A proline sits in a loop beside the helical face of the target, a bacterial DUF1844 domain-containing protein. Together, loop and helices offer a site where leucines lie among charged side chains.

The target's sequence is: MTFTGFILSLATTAAVHFGDIADPNTGEKIEPNLPAAAQMIELIALLQEKTKGNLIEPEERLVDDLLYELRLRYVQAQQGGSRIIHP

The starting design, a 65-residue minibinder, is: SNPMAEYAERQFDEIEELAERKGLSVRPLRAVRRPIVQFAEEMGEEAREVAEATFANLRRGVEAA

Backbone model:
């Protein structure tokens, strides 16, 4: 397993916890679990910090961009039931 | 031309189409699409093994959902 493979597996796990796909290892679809999705995102962020200065540029960009996109998805999921309407 | 980027784009097209046919949101796939395709483009054949594993996982997750 490579570092990049591990990062991508964590991102996939976040998608499972968003309720958007089934768990690819068990085939089980589960109820959305936003706290668990957030934990996967936090783990990716921890790994980014612990590997800072040690990644090649494509790996750095992948991790940075994945975090951005997953955090955006998380915020959207939080706001899905509570839409702010502009006047 | 970049064969790994084209491969990754084709994989995402297929998986997103499958998700749409099943009535699933494509949003999580689109969220990771650009980062993964760009990584495949930058790394070329060095990304093949990790890209193949990633697409297999995403496809299985969509198929089982």
């Amino acid at each position: 397993m490579t570092f990049t493979g591990f990062i991508l597996s964590l991102a996939t796990t976040a998608a499972v916890h968003f309720g958007d796909i089934a768990d690819p290892n068990t085939g089980e679809k589960i109820e959305p679990n936003l706290p668990a999705a957030a934990q996967m995102i936090e783990l990716i962020a921890l790994l980014q910090e612990k590997t800072k200065g040690n990644l090649i540029e494509p790996e750095e960009r992948l991790v940075d961009d994945l975090l951005y996109e997953l955090r955006l998805r998380y915020v959207q999921a939080q706001q899905g039931g509570s839409r702010i309407i502009h006047p | 031309s970049n064969p790994m980027a084209e491969y990754a784009e084709r994989q995402f097209d297929e998986i997103e189409e499958l998700a749409e046919r099943k009535g699933l949101s494509v949003r999580p796939l689109r969220a990771v699409r650009r980062p993964i395709v760009q990584f495949a483009e930058e790394m070329g054949e060095e990304a093949r093994e990790v890209a193949e594993a990633t697409f297999a996982n995403l496809r299985r997750g969509v198929e089982a959902a």

Every structure and outcome here is computed, and none comes from a binding experiment. At the start, the binder's second helix lies against the target's helices, while its third reaches that loop proline, P24.

What does F39Q/N57H/A65V do to the starting design? It is computed to be strongly unfavorable. Binder F39 had rested on target T4, P58, E59 and L62, and binder N57 on target P24, but the mutant cannot be placed reliably. Losing the aromatic ring is a plausible cause, though the three replacements are not separated.

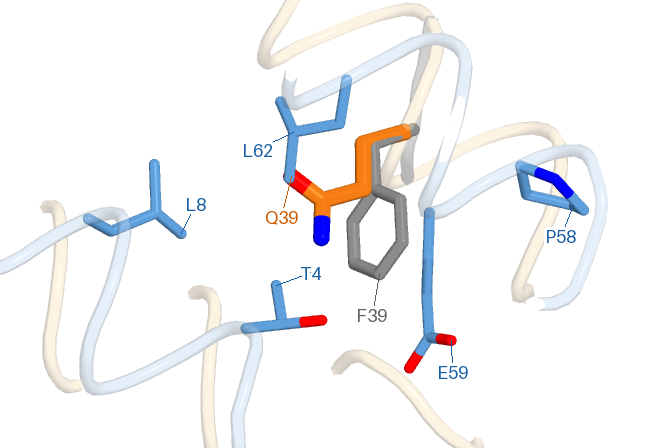
F39Q is overlaid on the earlier pose near target T4, P58, E59 and L62, with the old side chain gray, the new one orange and target residues blue. Each close-up shows one of several predicted models, with close polar atoms joined by dashes; the text goes by what most predictions agree on, which may be fewer bonds.

How does R27S/V32L/Q38S fare? This second-helix mutant is computed to be strongly favorable and becomes the running best. Binder R27 had held a positive charge near target R73, where serine now packs without that repulsion. The longer L32 trades target L66 for A11 and A15, while position 38 stays peripheral. Charge relief and new packing may both contribute.

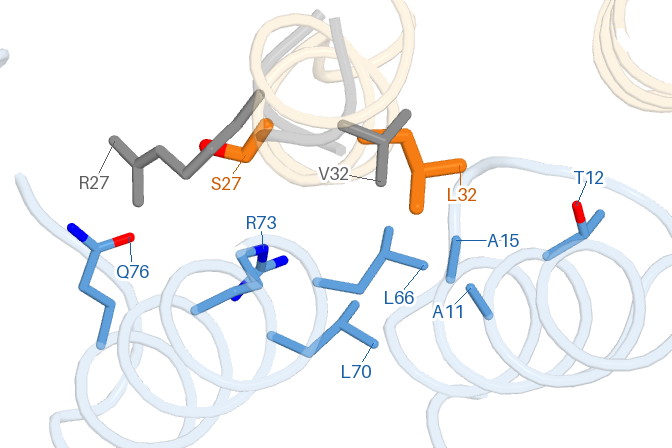
V32L and R27S are shown with target A11, A15, L66 and R73.

What about A19M, in the first helix? The replacement is computed to be unfavorable. Alanine had no lasting contact, and methionine only grazes target D20 and I21. Binder P28 switches from target A15 to D20, but the contacts offer no clear explanation.

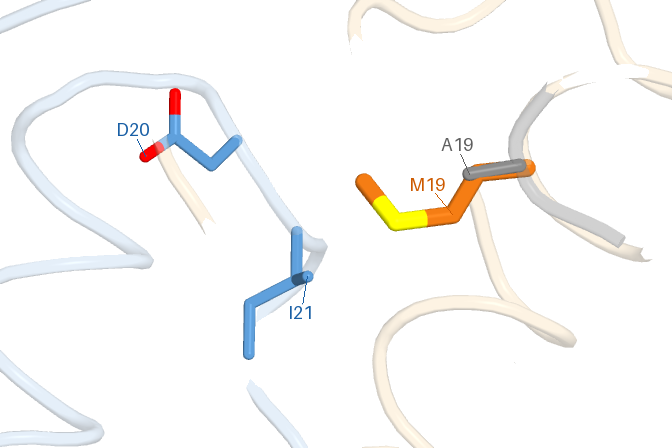
A19M appears beside target D20 and I21.

How does the interface take P35Y/A64P/A65V? The set is computed to be strongly unfavorable, leaving no dependable binding arrangement. Binder P35 had fitted against target D65, L66 and E69, and binder A64 against target G27. Tyrosine may be too bulky, or the new proline may disturb the end of the third helix.

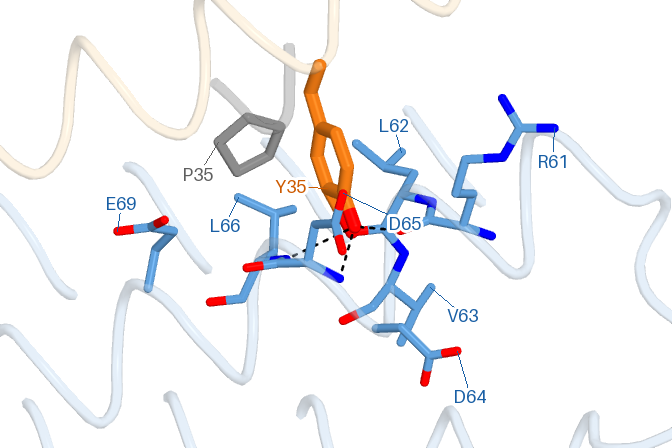
P35Y is drawn among target L62, D65, L66 and E69.

What follows from L24Y/E42H/V50H? The result is computed to be strongly unfavorable. At binder position 42, a salt bridge to target R61 becomes a hydrogen bond. Binder H50 bonds to target T2 but gives up valine's packing on target L8, and Y24 merely brushes target K29. Binder R34 also loses its bridge to target D65, so several losses could share the blame.

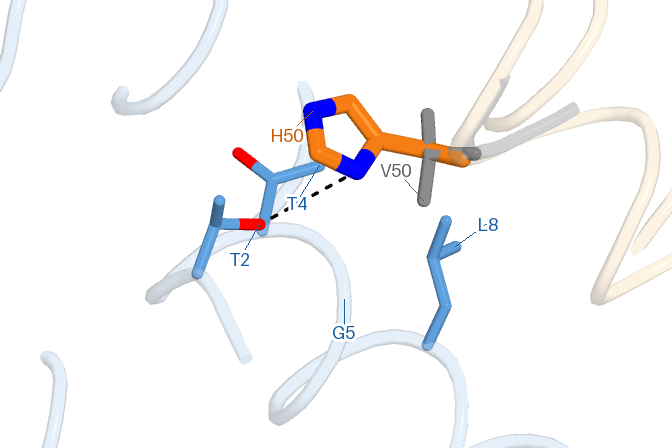
V50H is shown with target T2, T4 and L8.

Does R34K make a difference? It is computed to be unfavorable despite keeping the charge. Binder R34 forms salt bridges with target D65 and E69, whereas lysine holds neither. Arginine's longer reach and broad charged tip probably suit this acidic pair better.

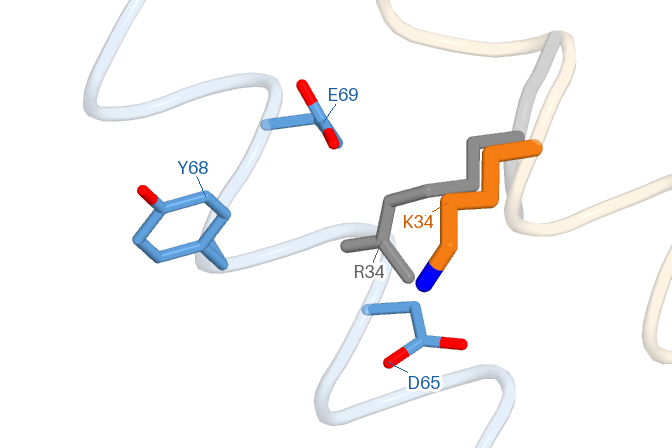
R34K appears with target D65, Y68 and E69.

What comes of P28F, in the second helix? It is computed to be favorable and joins the running best. Proline had touched target A15 and I21, while phenylalanine spans target A15, D20 and L70. The larger side chain probably covers more nonpolar surface, and the gain comes even though binder R34 loses its bridge to target E69.

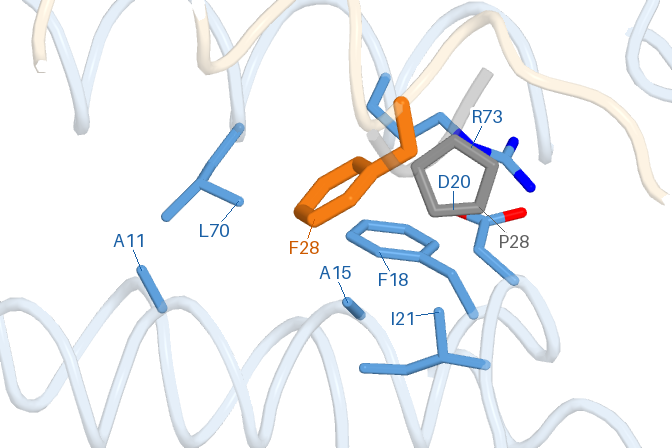
P28F is drawn among target A15, D20, I21 and L70.

How does S25N/S27E/T54F compare? This mutant is computed to be favorable, and all three replacements are carried forward. Binder N25 only skims target D20 and R73, and E27 has no stable partner. In the third helix, F54 meets target L8 as threonine did. A ring may cover that leucine more fully, but its share is not isolated.

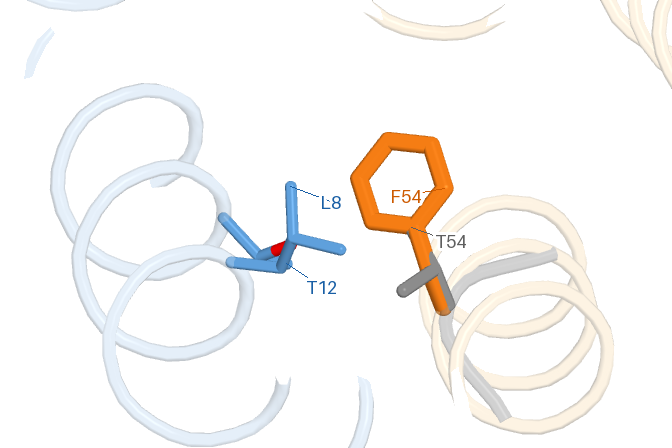
T54F is shown beside target L8 and T12.

What happens with E42M? The change is computed to be neutral and is not kept. Methionine retains glutamate's contact with target P58 and lies against target R61 in place of the salt bridge. That charge pair therefore seems dispensable when packing replaces it.

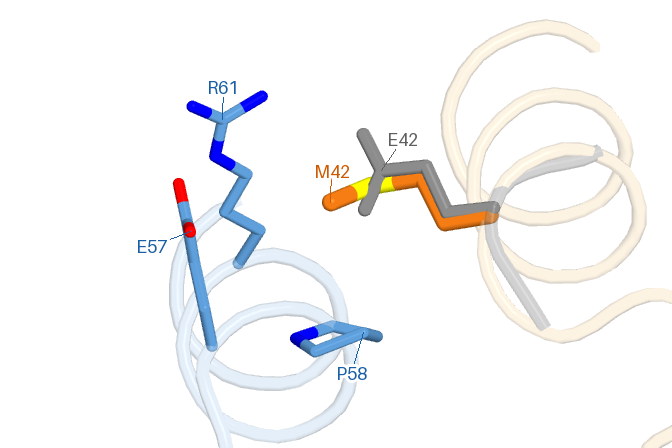
E42M appears with target P58 and R61.

Where does F39D/N57Y/R60M lead? It is computed to be strongly unfavorable. Of binder F39's partners, aspartate keeps only target L62, and M60 loses arginine's hydrogen bond to the target P24 backbone. New contacts from Y57 to target T12 and N25 do not compensate. A short acid probably suits the largely nonpolar patch beside target E59 poorly.

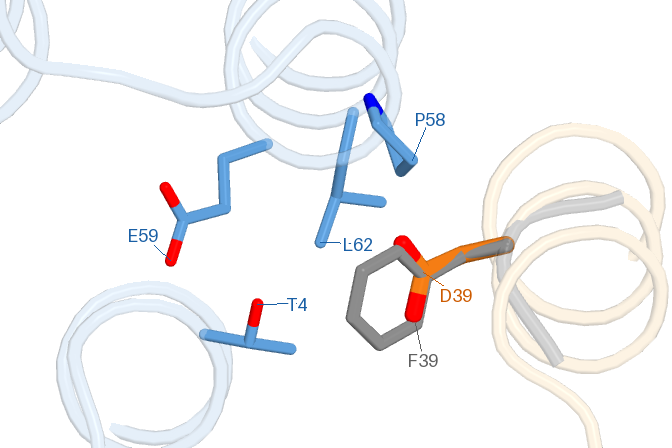
F39D is drawn with target T4, P58, E59 and L62.

What is the effect of L24F/L29V/A64E? The combination is computed to be unfavorable. From a binder loop, F24 gains packing on target D20, I21, A22 and K29, while position 29 remains marginal. However, E64 loosens its contact with target G27, and binder F28 leaves target E69. These losses may outweigh the added loop contact.

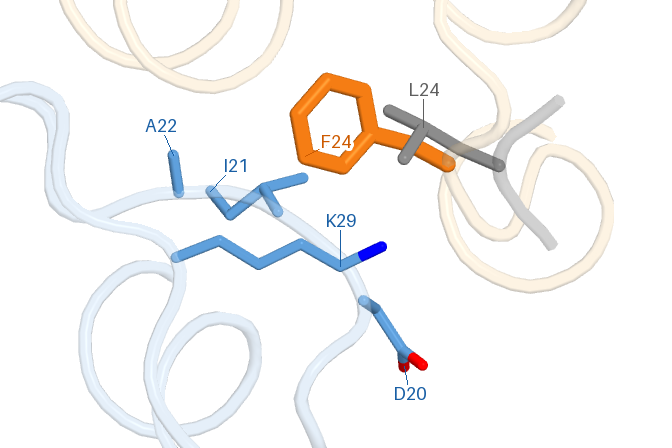
L24F is shown with target D20, I21, A22 and K29.

And A31K/N57Q/G61L? Together they are computed to be strongly unfavorable. Binder K31 still meets target E69, and Q57 makes only a glancing contact. Leucine at 61 presses on target V16, I21 and P24, but glycine's backbone hydrogen bond to target A22 disappears. Binder R60 and A64 also lose packing, suggesting that bulk disrupts the fit against the loop.

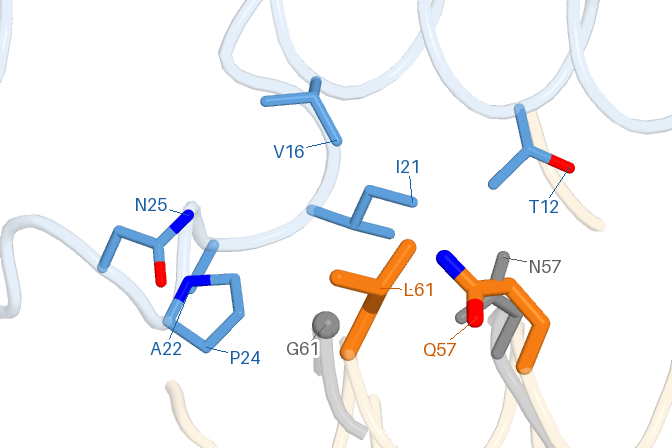
G61L and N57Q appear among target T12, V16, I21, A22 and P24.

How does L24Y/L32F/F54Y turn out? These aromatic replacements are computed to be unfavorable. Where both leucines made only light contact, Y24 reaches target I21 and K29, and F32 reaches target A11, L66, E69 and L70. Y54 stays on target L8. Binder F28 shifts from target E69 to D20, perhaps through crowding, but the cause is uncertain.

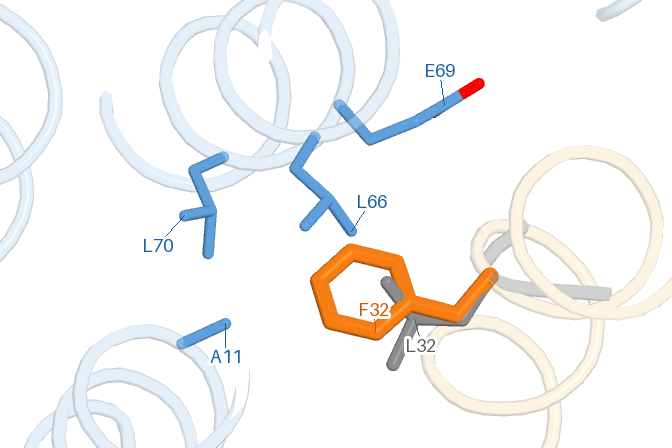
L32F is drawn with target A11, L66, E69 and L70.

What does F28E/L32V/F54T bring? The mutant is computed to be strongly unfavorable, and the binder shifts on the target. Position 28 loses target E69, L70 and R73 and puts a negative charge near target D20, a likely penalty despite a backbone hydrogen bond there. V32 and T54, both starting residues, meet target L66 and L8 respectively, and their smaller size may add to the cost.

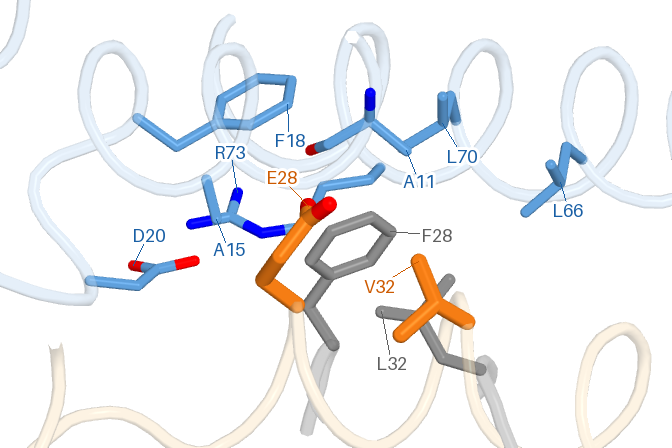
F28E and L32V are shown with target A15, D20, L66, L70 and R73.

How about F28L/F54R/N57E? It is computed to be about even, so the running best stands. Binder L28 preserves packing on target A15, L70 and R73, suggesting that an aromatic ring is optional. R54 lies on target G5 and L8, perhaps using its long carbon stem, and E57 gains packing on target T12 and P24.

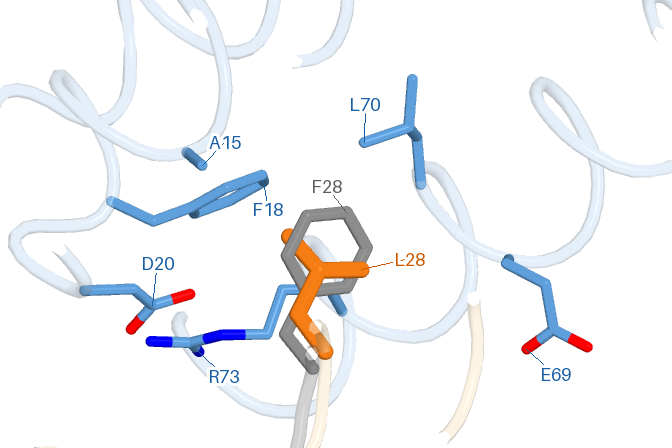
F28L appears among target A15, E69, L70 and R73.

Does A31S/M43Q/A51L change matters? The effect is computed to be neutral, and nothing is adopted. Binder S31 keeps alanine's contact with target E69, Q43 holds target P58 but loses I56, and L51 just reaches target L8. These positions appear tolerant, although opposing effects could cancel.

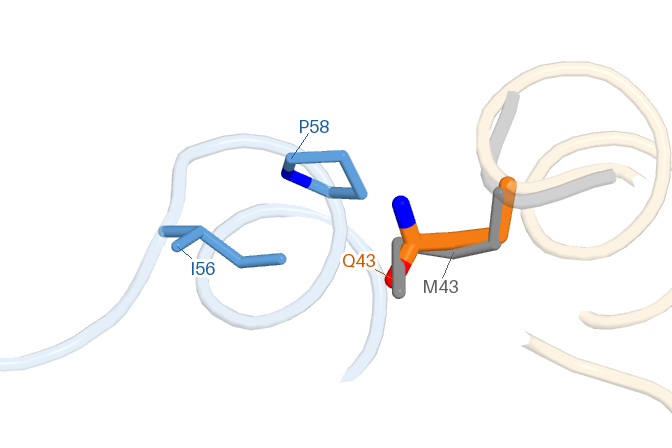
M43Q is drawn beside target I56 and P58.

What does G61R do by itself? It is computed to be strongly unfavorable. The binder's new arginine contacts target T12, V16, I21 and P24, and the backbone bond to target A22 survives. Yet binder R60 again loses packing on target P24, and binder F28 on target E69. Taken with the leucine mutant, this points to side-chain bulk more than to that bond.

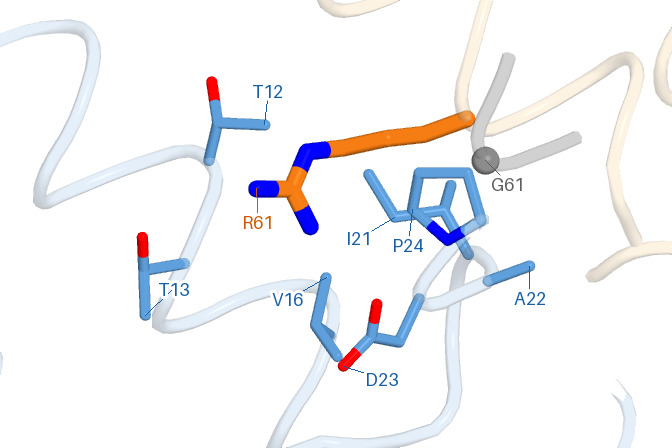
G61R is shown with target T12, V16, I21, A22 and P24.

How does I36L/F54L/N57E perform? The trio is computed to be strongly unfavorable. Both leucines sit on target L8, and E57 hydrogen-bonds to target T12, but binder F28 loses target E69 and R73. Since N57E also appears in a neutral mutant, repacking around target L8 is the likelier cause, though the contacts do not explain so large a drop.

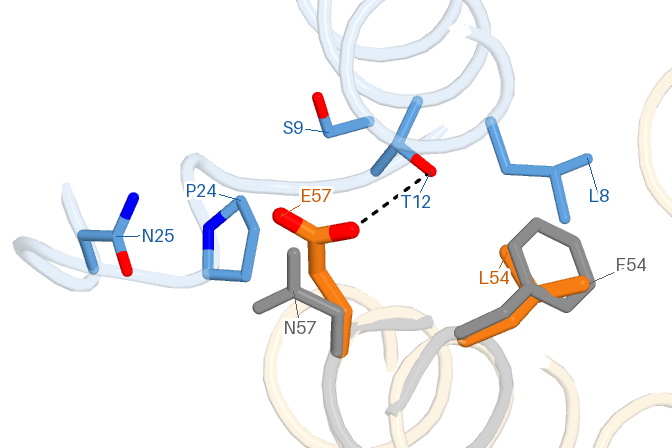
N57E and F54L appear with target L8, T12 and P24.

What results from F28L/L32V/N57A? It is computed to be neutral and is not retained. Binder L28 keeps all of phenylalanine's partners, V32 settles on target L66 and E69, and A57 rests on target P24. Smaller nonpolar side chains seem adequate in this combination.

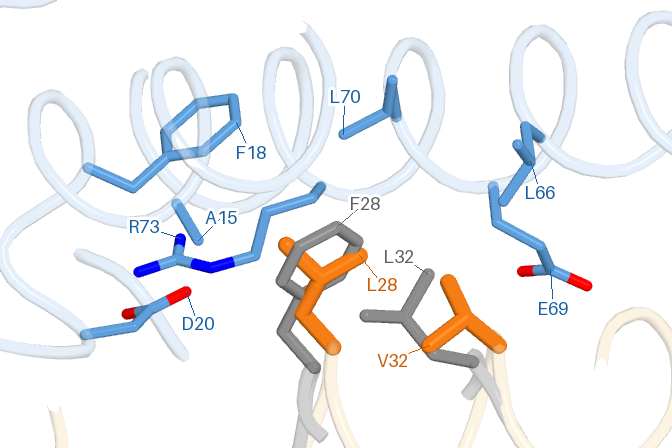
F28L and L32V are drawn among target A15, L66, E69, L70 and R73.

The best design overall carries S25N/R27E/P28F/V32L/Q38S/T54F. It is computed to be strongly favorable relative to the start, with a confidently predicted interface.

Its sequence is: SNPMAEYAERQFDEIEELAERKGLNVEFLRALRRPIVSFAEEMGEEAREVAEAFFANLRRGVEAA

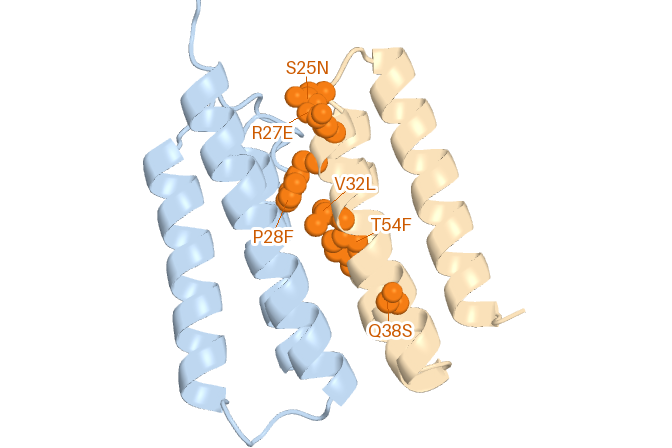
The final complex shows the target in pale blue and the binder in pale orange, with side chains that differ from the start as orange spheres.

The predictions favor a second helix with hydrophobic anchors at binder positions 28 and 39. Position 28 takes phenylalanine or leucine against target A15, L70 and R73. Position 39 appears to need its phenylalanine against target T4, P58 and L62, although it is only changed alongside other residues. Between them, the favored binder keeps leucine or valine at 32, arginine at 34 and compact proline at 35. Position 42 accepts glutamate or methionine beside target R61.

On the third helix, the predictions favor binder V50 near target T4, F54 on target L8, and R60 and G61 against the target loop, with the clearest evidence for keeping glycine. They argue against bulk at binder position 61 and, less directly, against arginine at 27, an acid at 28 and polar residues at 39. Extra contacts alone are a poor guide, since several mutants touch more of the target and are still predicted to fare worse.